Substitutions in a minibinder against a Helicobacter bilis PKD domain-containing protein

The target was a PKD domain-containing protein from Helicobacter bilis, possibly just one domain of it.

Target sequence: MEKGANNGFYTDFDTTILEIYATKSVIAIDEVIGFHIVTSIELVEVEWDFGDGEVSSQKDNILKSFSKEGSYNVRLKALVEVENKDYINDKSQDKFVMKEYFRDLEILVC

Starting binder sequence: ESERERRRRKKEILIRSLLAFVRNLRRNGGIGDAAFVEFLRLIRKLAEVEDDSEEYRRILREILKLIRFANRQRQQQ

Computed backbone of the complex, before any changes:
Amino acid sequence: MEKGANNGFYTDFDTTILEIYATKSVIAIDEVIGFHIVTSIELVEVEWDFGDGEVSSQKDNILKSFSKEGSYNVRLKALVEVENKDYINDKSQDKFVMKEYFRDLEILVC
Amino acid sequence: ESERERRRRKKEILIRSLLAFVRNLRRNGGIGDAAFVEFLRLIRKLAEVEDDSEEYRRILREILKLIRFANRQRQQQ
């Protein structure tokens, strides 16, 4: 049995995918690039943090440029509604809870 | 929701996400026509096979391998 090859790894089953991409990772100042999410789960809400003070809540069609040289860590925070495991033993709790997932990539601006 | 229904829903979401990704990548000049056609061919095949089959997993691994390869090459420039 082969494990660990899935970049969208979670403790869930093999069909769970959550990955992010930039169309280019080494760019010039003011060069416009795109950011994308490839996923098999329903995202209730997202937040992109581009590492330069700018954020976005868009799930797709992200076009972005950087005005200063540097290395930027771009982070996606994704909110997913999952079943609350504690609900089975405590019915006063909500049946579903929100869980946050994070993905990172780096952009080098020269 | 049954296990089968959960897998089917995940498959639908994934295919929609892959189509959006490939369309955007082509629009932004990230892939050429040949790569675009090959991505679409694989996504279409993925949609047509059972989500618990070995063929599904094989096709999915191929798609993800292509995506990781493209991303890796850009980071190395």

All structures and binding outcomes came from computational prediction, and nothing was measured.

The first variant was L14R+R74T. Binder Leu14 had rested against target Ile17 and Ser40, and binder Arg74 had hydrogen-bonded to target Thr23 and Ser25. This variant was predicted to engage the target far less tightly than the starting design, which remained the current lead. No reliable binding arrangement emerged. Placing a charge against nonpolar Ile17 may have been costly, but its effect could not be separated from the loss of Arg74.

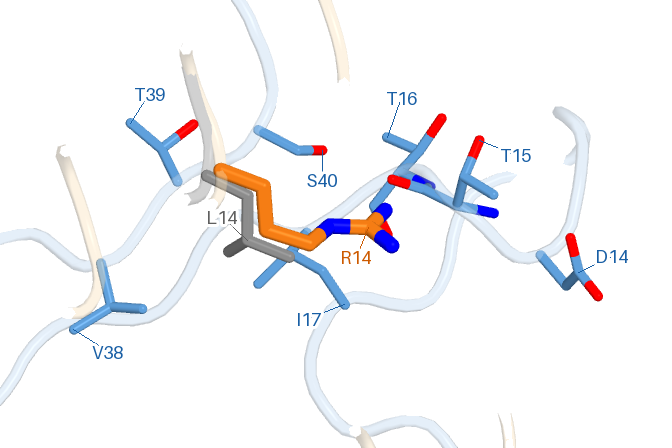
L14R overlaid on the earlier design's pose near target Ile17, Val38 and Ser40, with the old side chain gray, the new one orange and target residues blue. These views use one predicted model apiece and draw its polar contacts as dashes; only those that persist from model to model count as bonds in the text.

K10E+R74A replaced binder Lys10, which hydrogen-bonded to target Thr16, and Arg74, the loop residue beside target Thr23 and Ser25. In the prediction, this variant performed worse than the current lead. Its placement on the target was uncertain. Reversing the charge at position 10 and shortening the side chain at 74 could each have cost polar contacts.

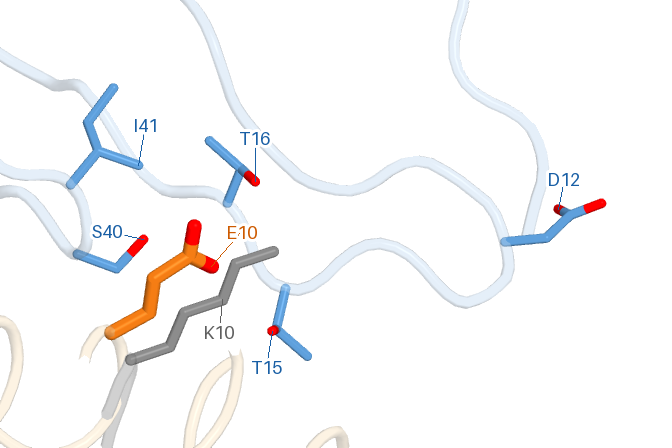
K10E beside target Asp12, Thr15, Thr16 and Ser40.

I67F+N71E+Q75S altered the binder's third helix and the loop after it. Ile67 had lain against target Tyr21, Asn71 had grazed target Tyr21 and Ala22, and Gln75 had rested on target Ser25. The computed effect was strongly favorable, and the variant became the current lead. Phe67 kept the Tyr21 contact, Glu71 made only light contacts, and Ser75 hydrogen-bonded to Ser25, including its backbone. Binder Arg68 also gained contact with Tyr21 and a hydrogen bond to the backbone of target Ile20. Aromatic packing and new hydrogen bonds may have seated the helix better, though no single substitution could be credited.

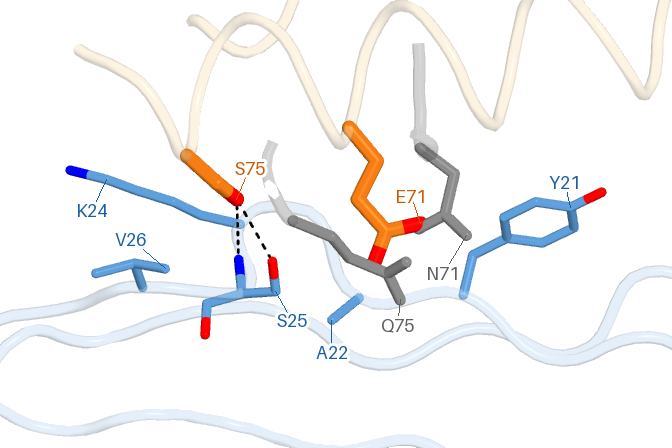
N71E and Q75S with target Tyr21, Ala22, Lys24 and Ser25.

In L18R+E71Q+S75E, the binder gave up Leu18, which sat against target Val38, along with the lightly engaged Glu71 and Ser75, the partner of target Ser25. It was modelled as binding far less tightly than the current lead, and no dependable complex was found. Arginine probably suited the nonpolar valine poorly, and the hydrogen bonds to Ser25 may also have been lost.

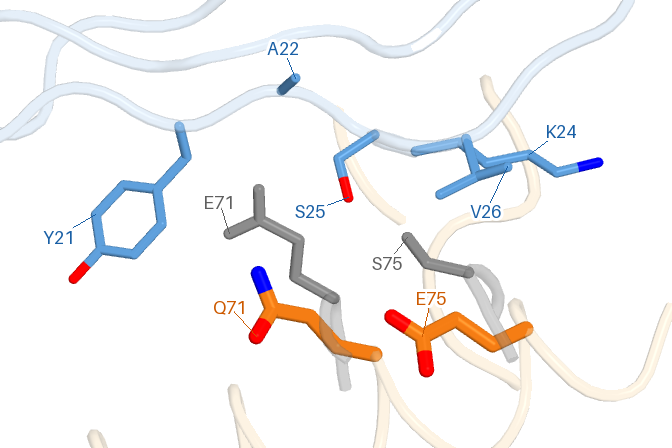
E71Q and S75E overlaid on the earlier design's pose, with target Tyr21, Ala22 and Ser25.

R57E reversed the charge of binder Arg57, a third-helix residue lying against target Phe13. Its predicted performance fell below that of the current lead. Glu57 made no lasting contact and binder Lys10 lost its packing against target Ser40, although binder Ser75 gained a hydrogen bond to the backbone of target Val26. The shorter, negative side chain was probably a poorer partner for the aromatic ring.

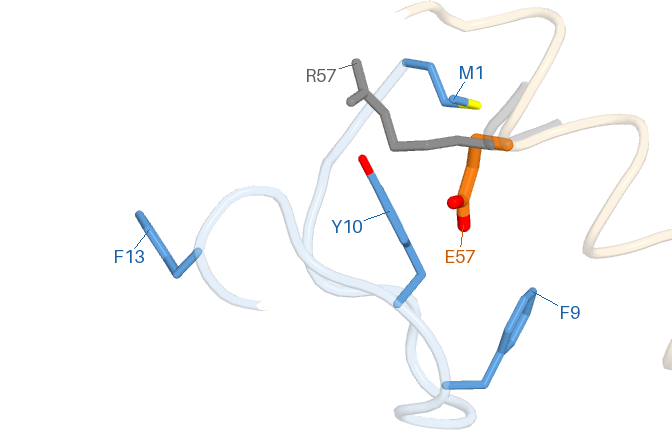
R57E with target Phe9, Tyr10 and Phe13.

L14I+F21I changed the binder's first helix, where Leu14 met target Ile17 and Ser40, and Phe21 lay across target Tyr21, His36 and Val38. The pair was computed to be strongly unfavorable, leaving no trustworthy pose. Isoleucine is also hydrophobic, but it branches close to the backbone and lacks a broad ring, so shape probably mattered at one or both positions.

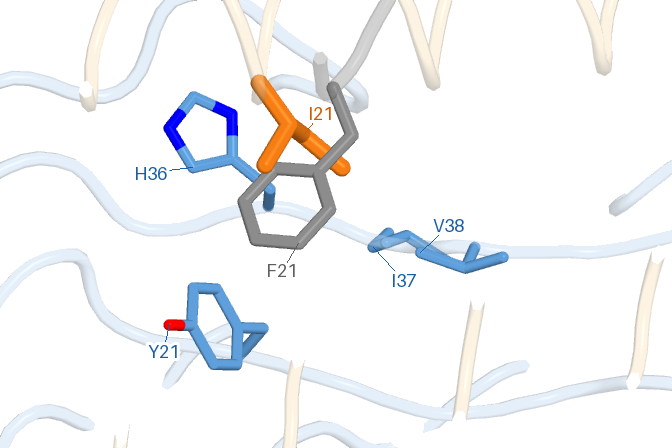
F21I with target Tyr21, His36, Ile37 and Val38.

R7F+L60Y+S75D replaced binder Arg7, which brushed target Phe13 and Thr15, Leu60, which touched target Ile17, and Ser75, which bonded to target Ser25. The resulting binder was expected to hold the target far less tightly than the current lead. The pose shifted: Phe7 had no stable partner, Tyr60 lay on target Thr15, and Asp75 only grazed Ser25. Binder Ile13 picked up target Thr39, but binder Arg68 lost target Glu19, Ile20 and Tyr21. The bulkier tyrosine may have displaced the third helix, though the other substitutions could have contributed.

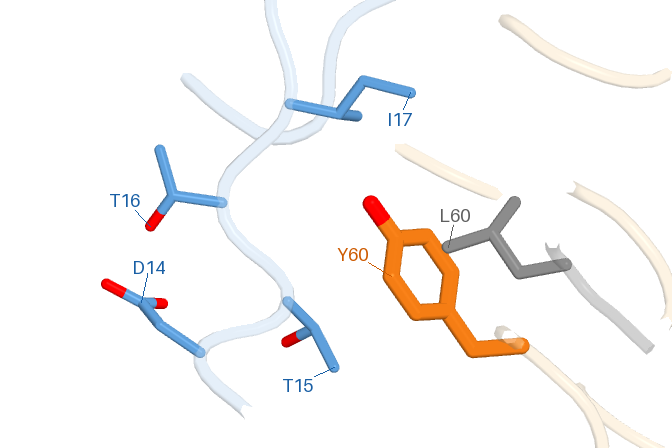
L60Y with target Asp14, Thr15, Thr16 and Ile17.

K10Y changed only binder Lys10, which hydrogen-bonded to target Thr16 and leaned on target Ser40. The variant performed far worse than the current lead in the prediction. Tyr10 lay against target Ser40 and Ile41 but made no bond to Thr16, suggesting that ring packing could not replace lysine's flexible, positively charged tip.

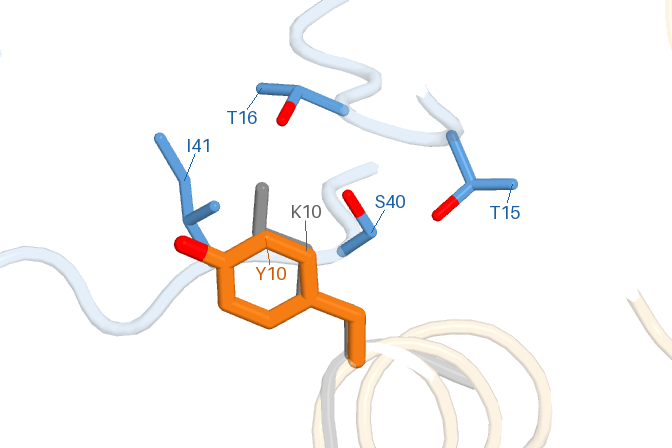
K10Y with target Thr15, Thr16, Ser40 and Ile41.

I13H+D51H+F67W involved three parts of the binder. Ile13 had nestled against target Ser40, Ile41 and Glu42, loop residue Asp51 had skimmed target Thr15, and Phe67 had met target Tyr21. The modelled effect was very unfavorable. The binder took a different pose, with neither histidine holding a contact and Trp67 just reaching target Glu19. A more polar residue at 13 or an oversized ring at 67 could have undone the original fit.

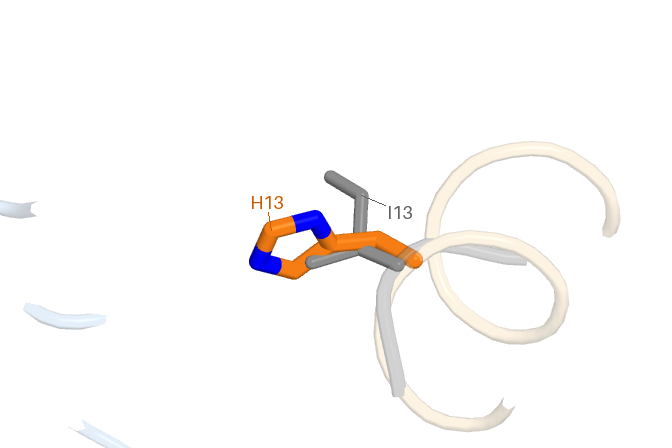
I13H with the old binder overlaid on the new pose and no target residue near enough to draw.

S17W+N24L replaced two polar residues of the binder's first helix. Ser17 had hydrogen-bonded to the backbone of target Ile37 and Thr39, and Asn24 had touched and hydrogen-bonded to target His36. Predicted binding was far weaker than for the current lead, and the binder could not be placed reliably. Leucine's side chain cannot form hydrogen bonds, and tryptophan was probably too large for a site so near the target strand.

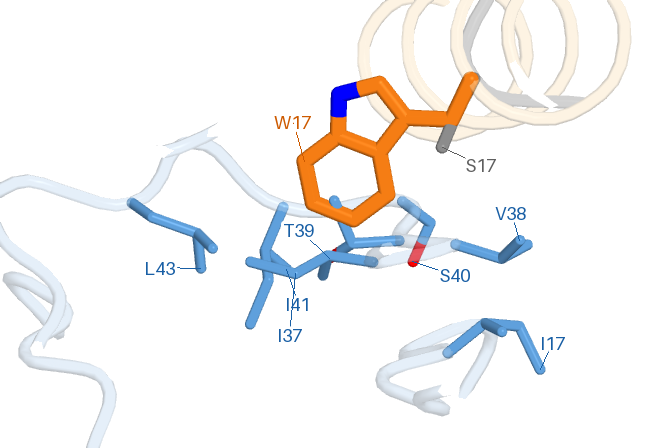
S17W overlaid on the earlier design's pose, with target Ile37, Val38 and Thr39.

K10H+L18V exchanged binder Lys10, next to target Thr16 and Ser40, and Leu18, next to target Val38. It was computed to perform worse than the current lead. His10 kept the Ser40 contact without the Thr16 hydrogen bond, and Val18 scarcely reached Val38. Both replacements were shorter, so lost reach was a plausible cause.

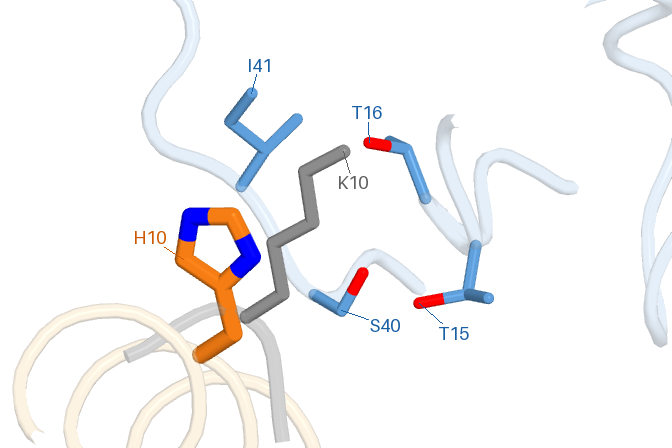
K10H with target Thr15, Thr16, Ser40 and Ile41.

D52N neutralized binder Asp52, a loop residue in faint contact with target Phe13. The predicted effect was favorable, and this variant became the current lead. Asn52 had no consistent target partner, so the contacts did not explain the gain.

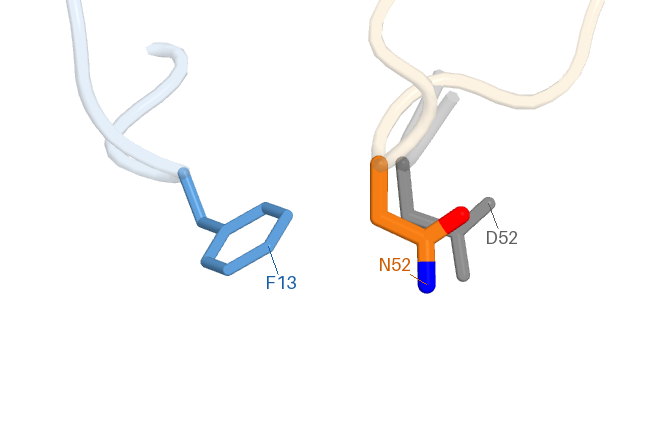
D52N with target Phe13.

R7L+L64V changed binder Arg7, which skimmed target Thr15, and Leu64, which sat against target Tyr21 from the third helix. This binder was predicted to engage far less tightly than the current lead. Leu7 still brushed Thr15, but Val64 lost its contact and the pose shifted. Binder Arg57 left target Phe13, and binder Arg68 left target Ile20 and Tyr21. Valine may have been too short to support the helix on Tyr21, although it was not tested alone.

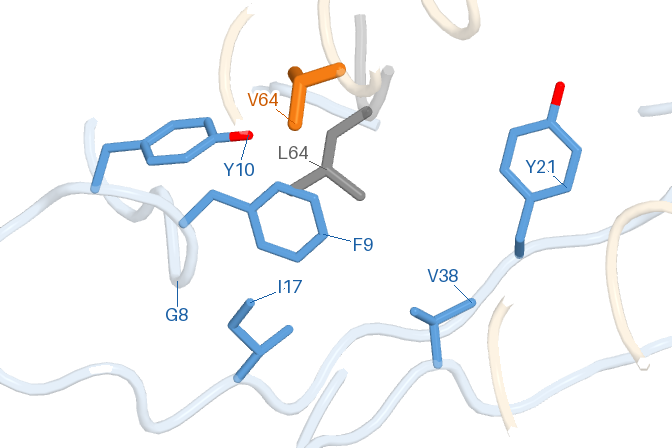
L64V with target Ile17, Tyr21 and Val38.

N28M+G30A lay where the binder's first helix ran into a loop. Asn28 had only grazed target Thr23, and Gly30 had no regular contact. The variant performed better in the prediction and became the current lead. Met28 reached target Val32, Ile33 and Leu63, while Ala30 settled against Thr23. Binder Glu71 gained a hydrogen bond to the backbone of target Ala22, and binder Asn24 lost its packing against target His36. The pair probably helped by covering more nonpolar surface.

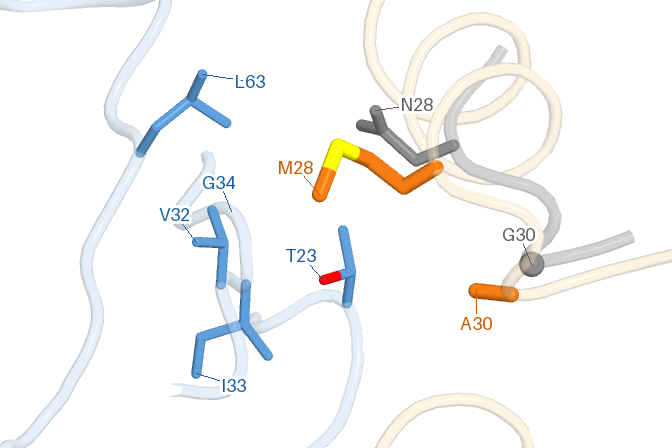
N28M and G30A with target Thr23, Val32, Ile33 and Leu63.

K10Y was then made in this lead, where binder Lys10 formed a salt bridge with target Asp14 as well as its hydrogen bond to target Thr16. The computed effect was strongly unfavorable. Tyr10 traded both interactions for packing against target Ser40 and Ile41. Binder Glu71 lost its hydrogen bonds to target Ala22 and Ser25, while binder Ser75 regained Ser25 and binder Asn24 again lay against target His36. The result reinforced the inference that this site preferred a positive hydrogen-bond donor.

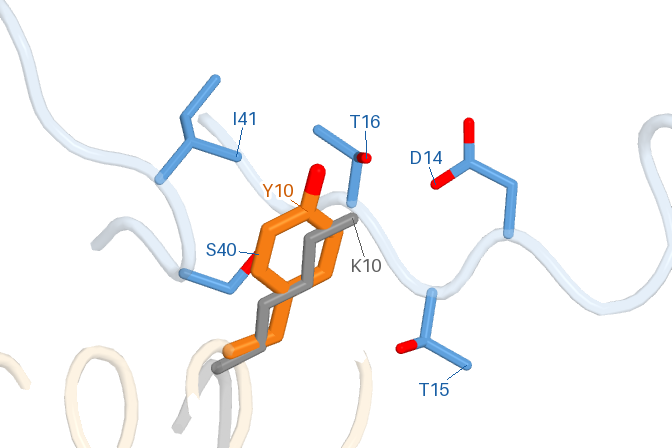
K10Y with target Asp14, Thr16, Ser40 and Ile41.

L25M+M28I+E71P replaced binder Leu25, which touched target Thr23, Met28, which covered target Val32, Ile33 and Leu63, and Glu71, which bonded to target Ala22 and Ser25. Modelled binding was far weaker than for the current lead. In a shifted pose, Met25 had no firm contact, Ile28 met Thr23, and Pro71 met target Leu105. Binder Ala70 moved onto target Tyr21, and binder Arg68 lost target Glu19, Ile20 and Tyr21. Proline, lacking a backbone amide hydrogen, may have distorted the third helix, and isoleucine may have lacked methionine's reach.

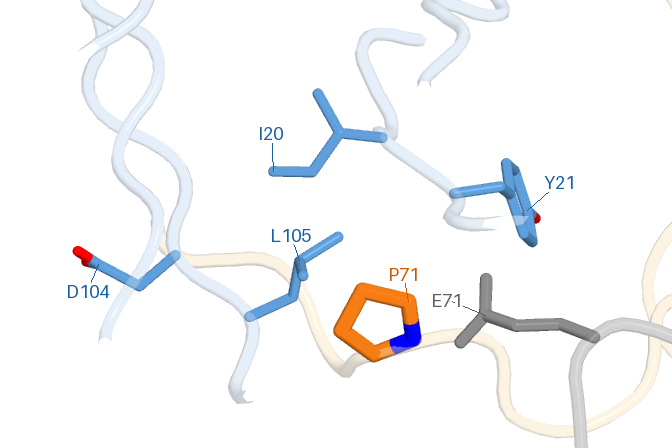
E71P with the old binder overlaid on the new pose, near target Ile20, Tyr21 and Leu105.

R57Y+F67L+S75Y changed binder Arg57, by then without a stable contact, Phe67, which lay against target Tyr21 and Val38, and Ser75, now hydrogen-bonded to target Lys24. The variant was predicted to perform far worse than the current lead and gave no reliable complex. Losing the ring at 67 or adding bulk at 75 could have been responsible, but the cause remained unresolved.

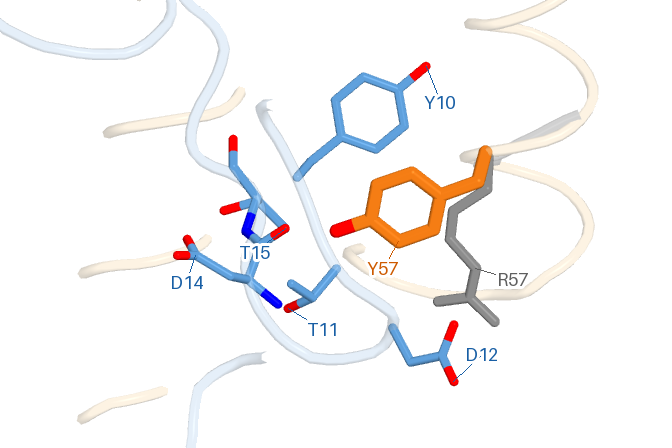
R57Y overlaid on the earlier design's pose, with target Tyr10, Asp12 and Asp14.

The best design overall carried N28M+G30A+D52N+I67F+N71E+Q75S. It was predicted to bind far better than the starting design, with a confidently modelled interface.

Final binder sequence: ESERERRRRKKEILIRSLLAFVRNLRRMGAIGDAAFVEFLRLIRKLAEVEDNSEEYRRILREILKLFRFAERQRSQQ

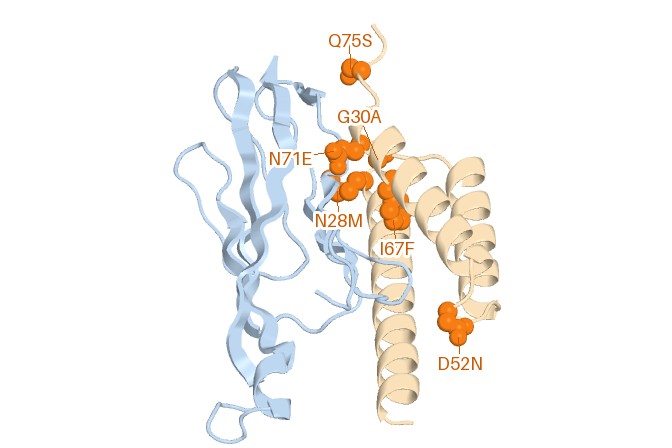
The whole final complex, with the target pale blue, the binder pale orange and side chains that differ from the start as orange spheres.

The predictions favored a binder that laid two helices over target Ile17, Tyr21 and Val38, using Leu14, Leu18 and Phe21 from the first and Leu60, Leu64 and Phe67 from the third. Leucines and phenylalanines suited this patch, while later variants that shortened, enlarged, rebranched or charged them fared worse, always with several substitutions at once. Binder Ile13 extended the nonpolar contact to target Ser40 and Ile41. At the other end, the favored arrangement put binder Leu25 and a small Ala30 on target Thr23, and a long, flexible Met28 on target Val32, Ile33 and Leu63.

Around this core, the predictions favored well-matched polar residues on the binder: a positive Lys10 for target Asp14 and Thr16, a small Ser17 for the backbone of target Ile37 and Thr39, Arg68 for target Glu19, Ile20 and Tyr21, and Glu71 and Ser75 for the target stretch from Ala22 to Ser25. Binder Arg6 and Arg9, never varied, formed salt bridges with target Glu83 and Glu42, respectively. Single substitutions favored asparagine over aspartate at 52 and argued against tyrosine at 10 and glutamate at 57. With less certainty, the combined variants argued against bulk at 17, proline at 71, acidic or large residues at 75, and changes that pulled Arg68 away from the target strand.